# Nanobody mutations against a DUF3572 protein

The target is a DUF3572 domain-containing protein from Paracoccaceae, and the sequence used may be just one domain of it. The site is a mostly helical surface with an adjoining loop, mixing leucines with polar and charged residues.

Target sequence: MAAAGRNSPTDFAEALALKALEFLSRRGDLLNVFLGSTGMSADDLRARLSDPEVLAAAMDFLMLDDRWVVDFATEAGINPEKILAVRRQLPGGDLPHWT

The binder is a 118-residue nanobody, starting from this sequence: QVQLVESGGGLVQPGGSLRLSCAASGFTFSKSMMNWYRQVPGQGLEWVTSIITVTFKLYADSVKGRFTVSRDNPKSTVSLQMNSLKPEDTGVYYCMAIALKRGAPEHWGQGTQVTVSS

Predicted complex (target, then binder):
């Protein structure tokens, strides 16, 4: 299955989503709240860090609060609008438009 | 060619401390998640902790607050500081490396014995 162009947008999206998990792990109880919302234990997360569905869920959780999104984008050195584009590259990001 | 060598195990009394080290070679260390597992008598292999980046760390509930994992990417080493050791921490501790991609192979060390006993 050929990637879209020379760079893989999904590789960037997955890398950024992993950075989002790291961001959540450094902010109070946010990682624990995320894990609770998905029913995962820390061991489950450890085993599924390459799972696109888990990465998509992390981005969805981040996007629940605009201030988290802005803070994360600042730390990652990207435009906050890029967060939405990244989400679309992960599972479920554009489901109504998949054909 | 991939090599992981654990060290720092030994005999310690309950409440004591040990620092384990894992020296890695033969792969891109900075791109790998590093893991500690232990083989506990009567319980099989148990996940202890993982370190994904210098700051992204995960711990099993049984060791949280007592153990601290760290990594030194320039030296290709991962360390496990174990404090407040209990007899149930007794086991063979293994270092494991895996790249964060689907289907990546696991690379395991030979293990180092930790015994917590009076």
């Amino acid at each position: 299955m050929a990637a879209a162009g020379r760079n893989s947008p999904t590789d960037f999206a997955e890398a950024l989503a992993l950075k989002a998990l790291e961001f959540l792990s450094r902010r109070g109880d946010l990682l624990n709240v995320f894990l609770g919302s998905t029913g995962m234990s820390a061991d489950d997360l450890r085993a599924r860090l390459s799972d696109p569905e888990v990465l998509a869920a992390a981005m969805d959780f981040l996007m629940l609060d605009d201030r988290w999104v802005v803070d994360f984008a600042t730390e990652a050195g990207i435009n906050p609008e890029k967060i939405l584009a990244v989400r679309r590259q992960l599972p479920g990001g554009d489901l109504p438009h998949w054909t | 060619q991939v090599q992981l060598v654990e060290s720092g195990g030994g005999l310690v009394q309950p409440g004591g401390s040990l620092r384990l080290s894992c020296a890695a070679s033969g792969f891109t260390f900075s791109k790998s998640m590093m893991n500690w597992y232990r083989q506990v008598p009567g319980q099989g292999l148990e996940w202890v902790t993982s370190i994904i980046t210098v700051t992204f760390k995960l711990y099993a509930d049984s060791v949280k607050g007592r153990f601290t994992v760290s990594r030194d990417n320039p030296k290709s080493t991962v360390s496990l500081q174990m404090n407040s050791l209990k007899p149930e921490d007794t086991g063979v501790y293994y270092c494991m490396a895996i790249a964060l991609k689907r289907g990546a192979p696991e690379h395991w060390g030979q293990g180092t014995q930790v015994t917590v006993s009076s």

Residues are numbered sequentially along each chain, not by an antibody scheme. All structures, and all verdicts on whether binding rises, falls or holds, come from computation rather than measurement. Each mutant is built from and compared with the incumbent, the best design so far.

## Mutant 1

Problem: In the binder's CDR2, T55 hydrogen-bonds to target E22, and L58 packs against target L45 and R46. What do T55Y and L58A do together?

Solution: They are predicted to impair binding severely, and no reliable pose emerges. Alanine may leave a gap where leucine sat, or tyrosine may be too bulky beside E22. The starting design remains the incumbent.

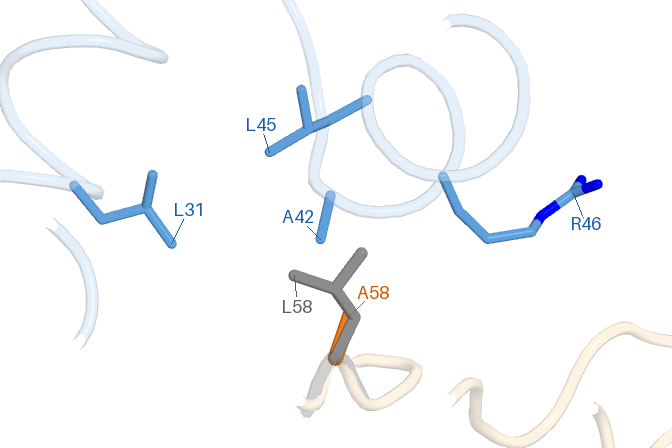
L58A overlaid on the earlier pose near target L31, A42, L45 and R46, with the old side chain gray, the new one orange and target residues blue. Dashes in these pictures mark polar contacts in a single prediction; a bond that most other predictions lack is treated as absent in the text.

## Mutant 2

Problem: Binder M33 in CDR1 and S50 in CDR2 both lie against target R46. How does M33W with S50E fare?

Solution: The pair is predicted to diminish binding sharply, leaving the pose uncertain. Glutamate could in principle pair with arginine, but both replacements are larger and may crowd R46.

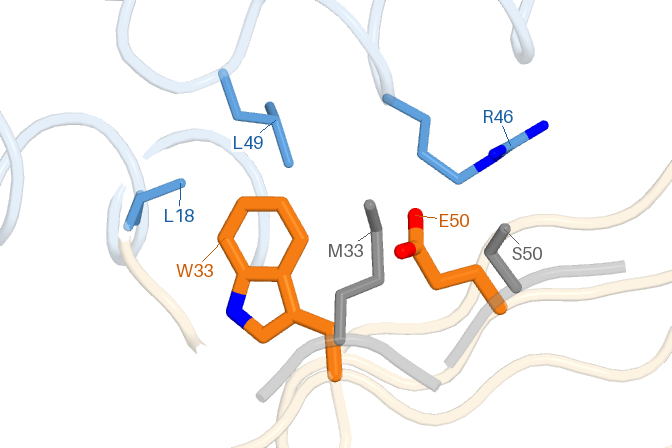
M33W and S50E with target L18, R46 and L49.

## Mutant 3

Problem: Binder F56 in CDR2 rests on target L21, E22, S25 and L49, while R102 in CDR3 grazes target S50 and P52. What follows from F56L and R102S?

Solution: Binding is predicted to diminish greatly, and the nanobody cannot be placed with confidence. Losing the broad aromatic ring is a plausible cause, although the shortened side chain at 102 may contribute.

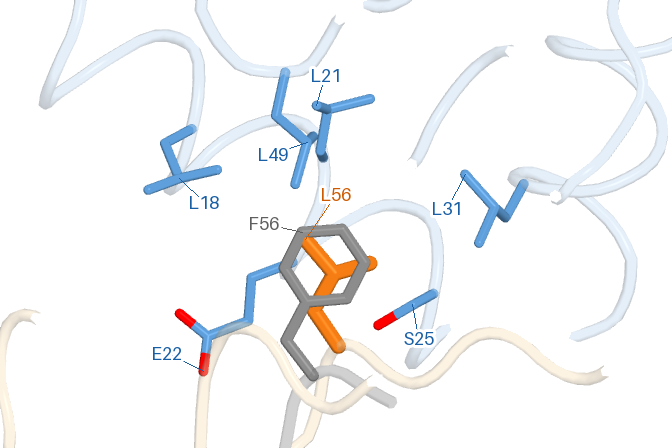
F56L with target L18, L21, E22, S25, L31 and L49.

## Mutant 4

Problem: Binder S50 touches target R46, and binder L58 touches both L45 and R46. What is the effect of S50R with L58F?

Solution: This combination is predicted to impair binding badly. No dependable pose is available to inspect, but the mutant adds bulk and a second positive charge near R46, and either could disturb the fit.

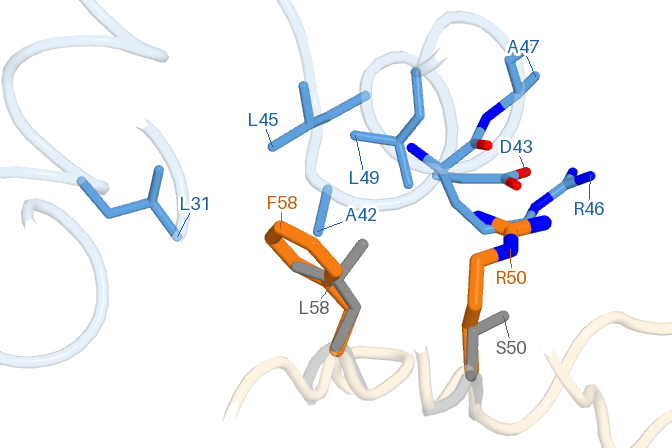
L58F and S50R overlaid on the earlier pose near target L31, A42, D43, L45, R46, A47 and L49.

## Mutant 5

Problem: I52, in the binder's CDR2, packs against target L49. What does I52R do alone?

Solution: A large loss of binding is predicted, with no settled pose. The mutation replaces a hydrophobic partner for leucine with a long, charged side chain that is probably costly to bury.

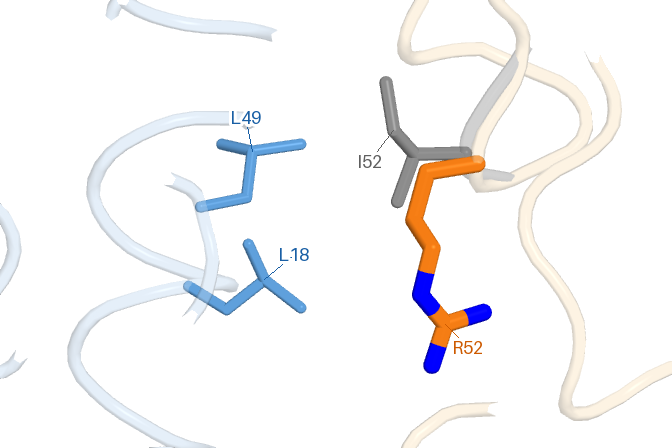
I52R overlaid on the earlier pose near target L18 and L49.

## Mutant 6

Problem: Binder T55 forms a hydrogen bond with target E22. How does T55N change things?

Solution: It is predicted to improve binding, and this mutant becomes the incumbent. N55 lies against target E22 and R26 without the old hydrogen bond. Its small polar amide may suit this charged edge while reaching farther than threonine does.

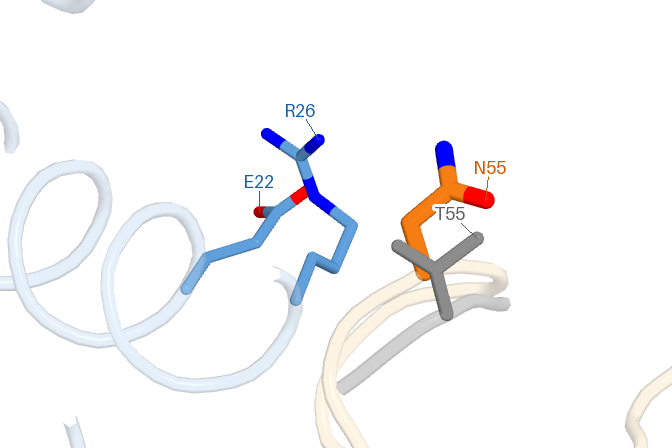
T55N with target E22 and R26.

## Mutant 7

Problem: Binder Y59 in CDR2 only brushes target A42, and I98 in CDR3 has no lasting target contact. What comes of Y59I and I98T?

Solution: Together they are predicted to boost binding, so both join T55N in the incumbent. I59 still only brushes A42 and T98 stays off the target, but binder L100 now reaches target L18. The effect may be an indirect adjustment of the loops, and neither mutation can be credited alone.

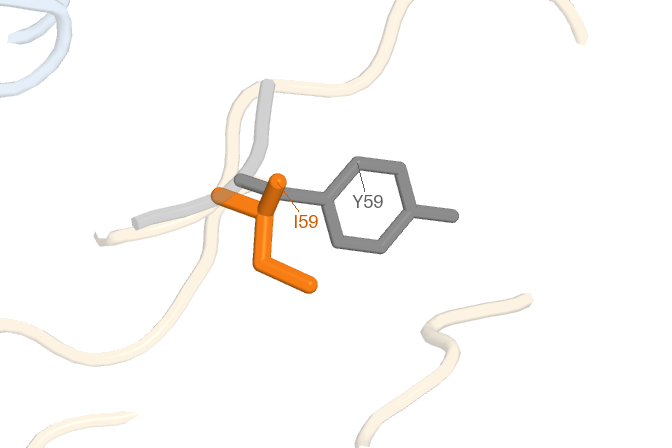
Y59I, with no target residue near enough to draw.

## Mutant 8

Problem: Binder S50 meets target R46, and binder R102 now packs against the target's S50 and P52. What happens with S50L and R102K?

Solution: The pair is predicted to diminish binding greatly. Binder L50 still touches R46, but K102 merely skims target S50. Binder T53 gains packing against target E22, while binder M33 loses R46 and F56 loses L49. Leucine may displace its neighbours, or lysine may cover the target's loop less well than arginine.

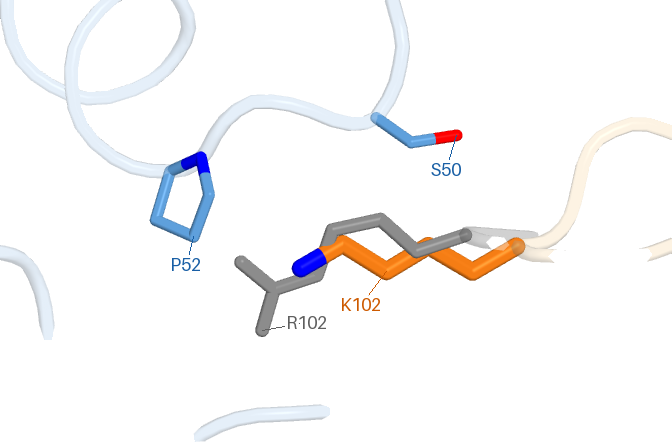
R102K with target S50 and P52.

## Mutant 9

Problem: Binder M33 contacts target R46, while binder L58 contacts L45 and R46. How do M33L and L58S perform?

Solution: They are predicted to impair binding heavily, and no trustworthy pose results. Serine gives up leucine's hydrophobic surface, and a branched leucine at 33 may fit less readily than flexible methionine. Either could be responsible.

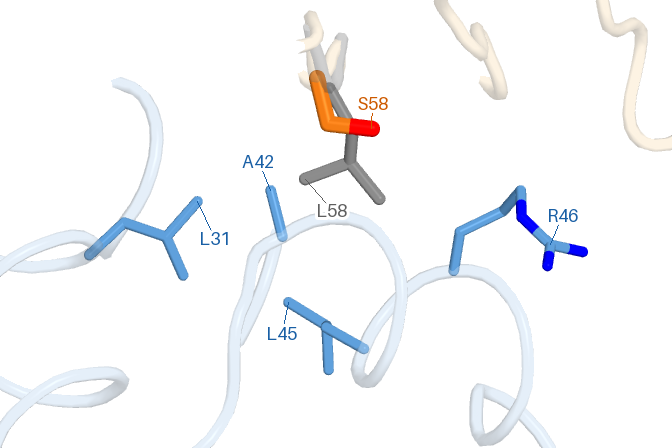
L58S overlaid on the earlier pose near target L31, A42, L45 and R46.

## Mutant 10

Problem: Binder S32 in CDR1 makes no persistent target contact, and K101 in CDR3 grazes target S50. What do S32Y and K101R bring?

Solution: Predicted binding is essentially unchanged, so the incumbent stays. Y32 remains off the target and R101 grazes S50 as lysine did, although binder T53 loses its hydrogen bond to target E22. Both positions seem peripheral enough to accept these substitutions.

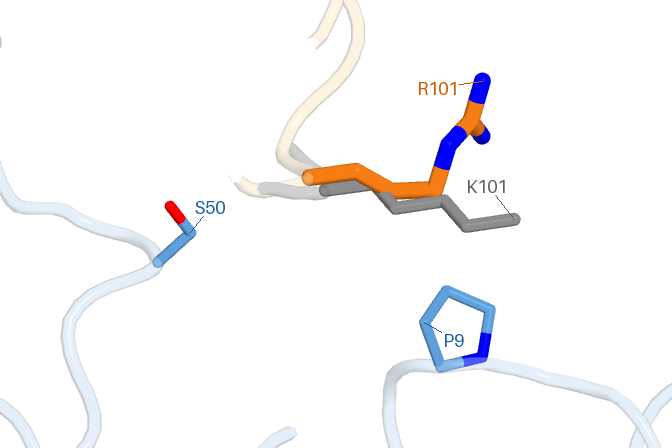
K101R with target P9 and S50.

## Mutant 11

Problem: In the incumbent, binder N55 leans on target R26, and F56 covers target L21, E22, S25 and L49. What results from N55T with F56Y?

Solution: Binding is predicted to diminish steeply, and the pose becomes unreliable. Threonine at 55 was compatible with a defined pose in the starting design, so suspicion falls on tyrosine, whose hydroxyl may lack room among the target's leucines.

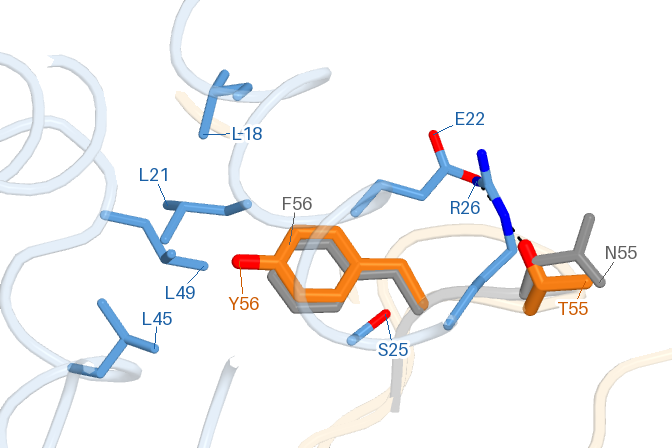
F56Y and N55T with target L18, L21, E22, S25, R26, L45 and L49.

## Mutant 12

Problem: Binder F56 sits against target L21, E22, S25 and L49, and binder K101 lightly touches target S50. What is expected of F56M with K101L?

Solution: The mutations are predicted to impair binding severely, with no convincing pose. Methionine is hydrophobic but lacks the flat, rigid face of phenylalanine, which may matter here. The lost charge at 101 could also play a part.

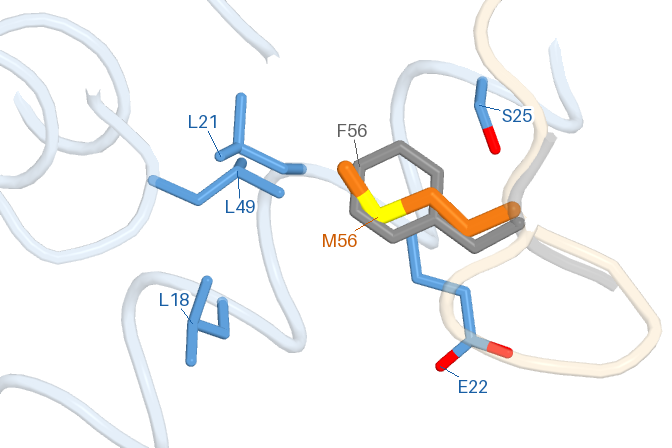
F56M with target L18, L21, E22, S25 and L49.

## Mutant 13

Problem: Binder N55 contacts target R26, and I59 brushes target A42. What happens when N55T and I59Y restore the starting residues?

Solution: The reversal is predicted to diminish binding. T55 regains its hydrogen bond to target E22 and Y59 brushes A42, but binder L100 loses target L18. The hydrogen bond apparently does not make up for what is given away, and T98 alone does not preserve the L18 contact.

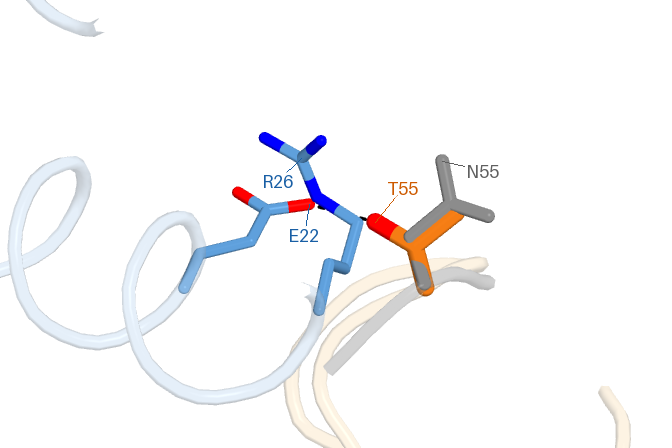
N55T with target E22 and R26.

## Mutant 14

Problem: Binder N35 in CDR1 sits at the fringe of target R46, and N55 rests on target R26. How does N35D with N55K turn out?

Solution: It is predicted to impair binding. D35 forms a salt bridge with R46 and binder F56 gains target L18, but binder Y37 loses its hydrogen bond to R46 and L100 loses L18. K55 only grazes target E22 and R26. The salt bridge may come at the expense of the existing hydrogen bond, or lysine may sit poorly beside R26.

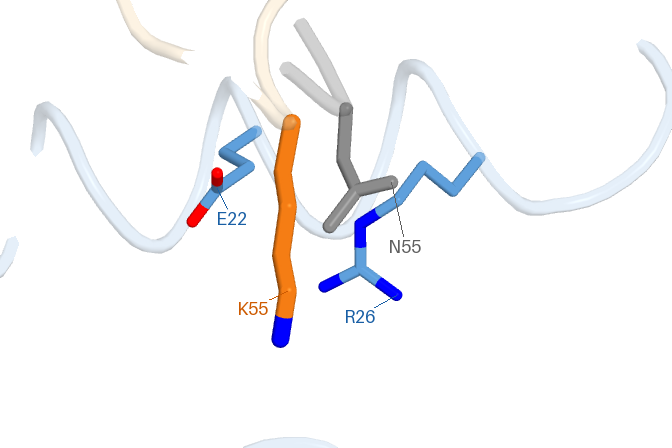
N55K with target E22 and R26.

## Mutant 15

Problem: Binder N35 has marginal contact with target R46, whereas F56 packs against target L21, E22, S25 and L49. What do N35Y and F56Y do?

Solution: A large drop in binding is predicted, without a credible pose. This echoes the earlier mutant carrying F56Y, though a big ring at 35 could also crowd R46.

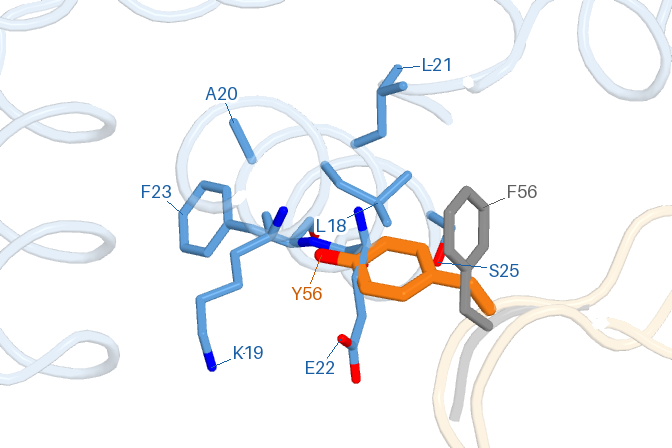
F56Y overlaid on the earlier pose near target L18, K19, A20, L21, E22, F23 and S25.

## Mutant 16

Problem: Binder S50 lies against target R46. What is the effect of S50W by itself?

Solution: It is predicted to diminish binding drastically, and no firm pose is found. Glutamate, arginine and leucine here all came with large losses in paired mutants, and tryptophan now does so alone. Their differing chemistry points to a shared cause, probably too little space beside R46.

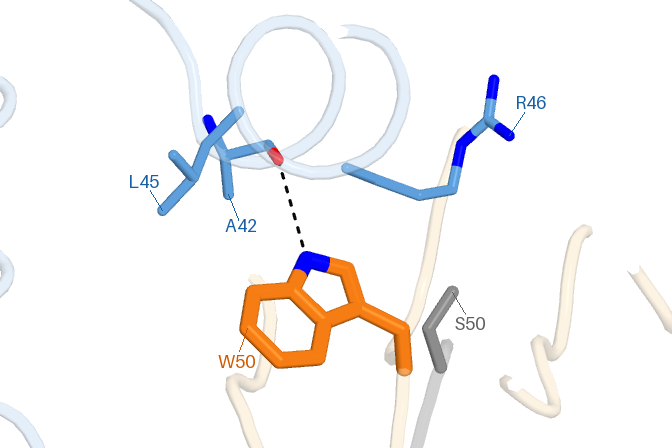
S50W with target A42, L45 and R46.

## Mutant 17

Problem: Binder N55 touches target R26, while T98 makes no stable target contact. How do N55S and T98Q compare with the incumbent?

Solution: They are predicted to leave binding about level, and neither is kept. S55 still meets R26 and Q98 stays clear of the target, while binder L100 loses target L18. Another small polar residue appears acceptable at 55, and the L18 contact alone evidently does not decide the outcome.

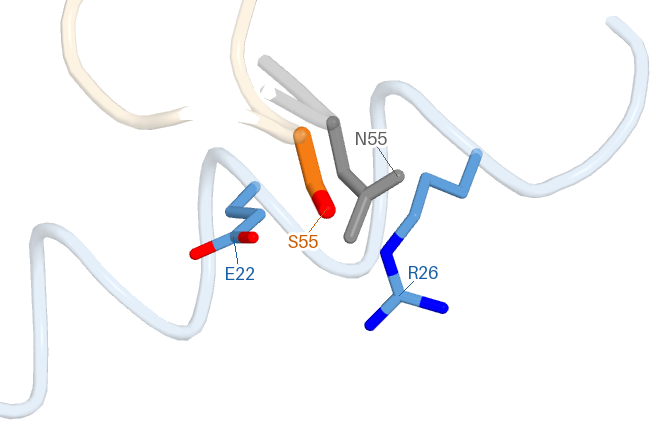
N55S with target E22 and R26.

## Mutant 18

Problem: Binder S32 has no regular contact with the target, and L100 in CDR3 packs against target L18 and L49. What follows from S32Y with L100I?

Solution: The pair is predicted to boost binding, and both mutations enter the incumbent. I100 keeps L18 and L49 and adds target S50, while Y32 stays off the target. Isoleucine's branching may fit this hydrophobic patch better. S32Y was part of a neutral mutant earlier, which makes L100I the likelier cause, though it is not tested alone.

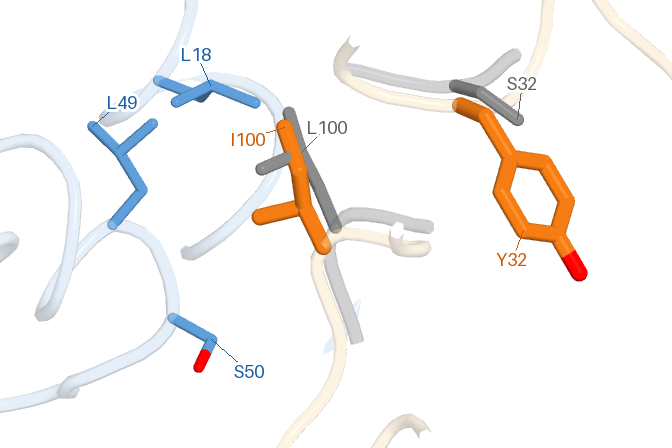
L100I and S32Y with target L18, L49 and S50.

## Mutant 19

Problem: Binder F56 now packs against target L21, E22 and S25. What does F56L do on its own?

Solution: It is predicted to impair binding greatly. L56 retains only L21, and a new backbone hydrogen bond between binder N55 and target S25 does not compensate. Leucine seems too small to span the helix face that the ring covers.

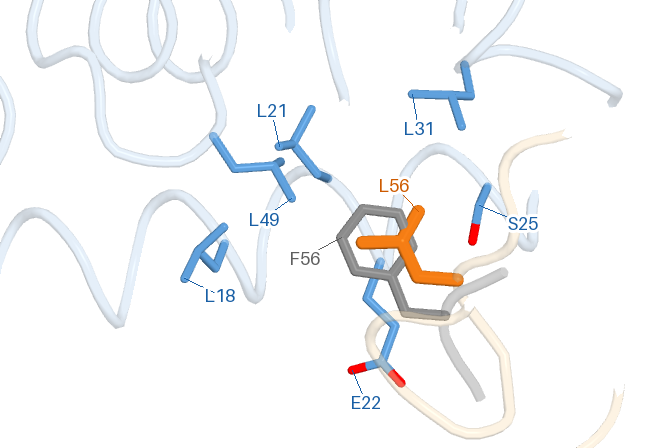
F56L with target L18, L21, E22, S25, L31 and L49.

## The resulting design

The best design overall is mutant 18, which carries S32Y, T55N, Y59I, I98T and L100I. It is predicted to improve binding greatly over the start, and its interface is modelled with confidence.

Final sequence: QVQLVESGGGLVQPGGSLRLSCAASGFTFSKYMMNWYRQVPGQGLEWVTSIITVNFKLIADSVKGRFTVSRDNPKSTVSLQMNSLKPEDTGVYYCMATAIKRGAPEHWGQGTQVTVSS

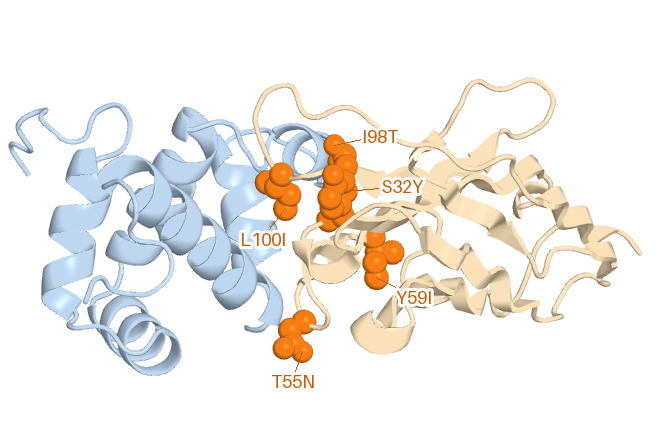
The whole final complex, with the target pale blue, the binder pale orange and side chains that differ from the start as orange spheres.

## What this target wants from a binder

The predictions favor a close fit around target R46. Binder framework residue Y37 hydrogen-bonds to it, framework W47 covers it along with target A42 and D43, and binder M33 and L58 pack against it, with L58 also reaching target L45. Y37 and W47 are never mutated, and 33 and 58 change only in pairs, so their individual importance is inferred. Binder position 50 is best left as a small serine.

The target's leucines favor hydrophobic partners of particular shapes. Binder F56 spans target L21, E22 and S25, and every mutant with leucine, methionine or tyrosine there fares far worse. Binder I52 and M33 meet target L49, and I100 covers target L18, L49 and S50. At the edges, the predictions favor a small polar residue at binder 55, preferably asparagine, and keeping R102 against target P52.

The changes to avoid are added bulk around R46, a charge such as arginine at binder 52, and any of the tested replacements for F56. A new salt bridge or hydrogen bond is no guarantee of better predicted binding, especially when existing contacts are lost with it.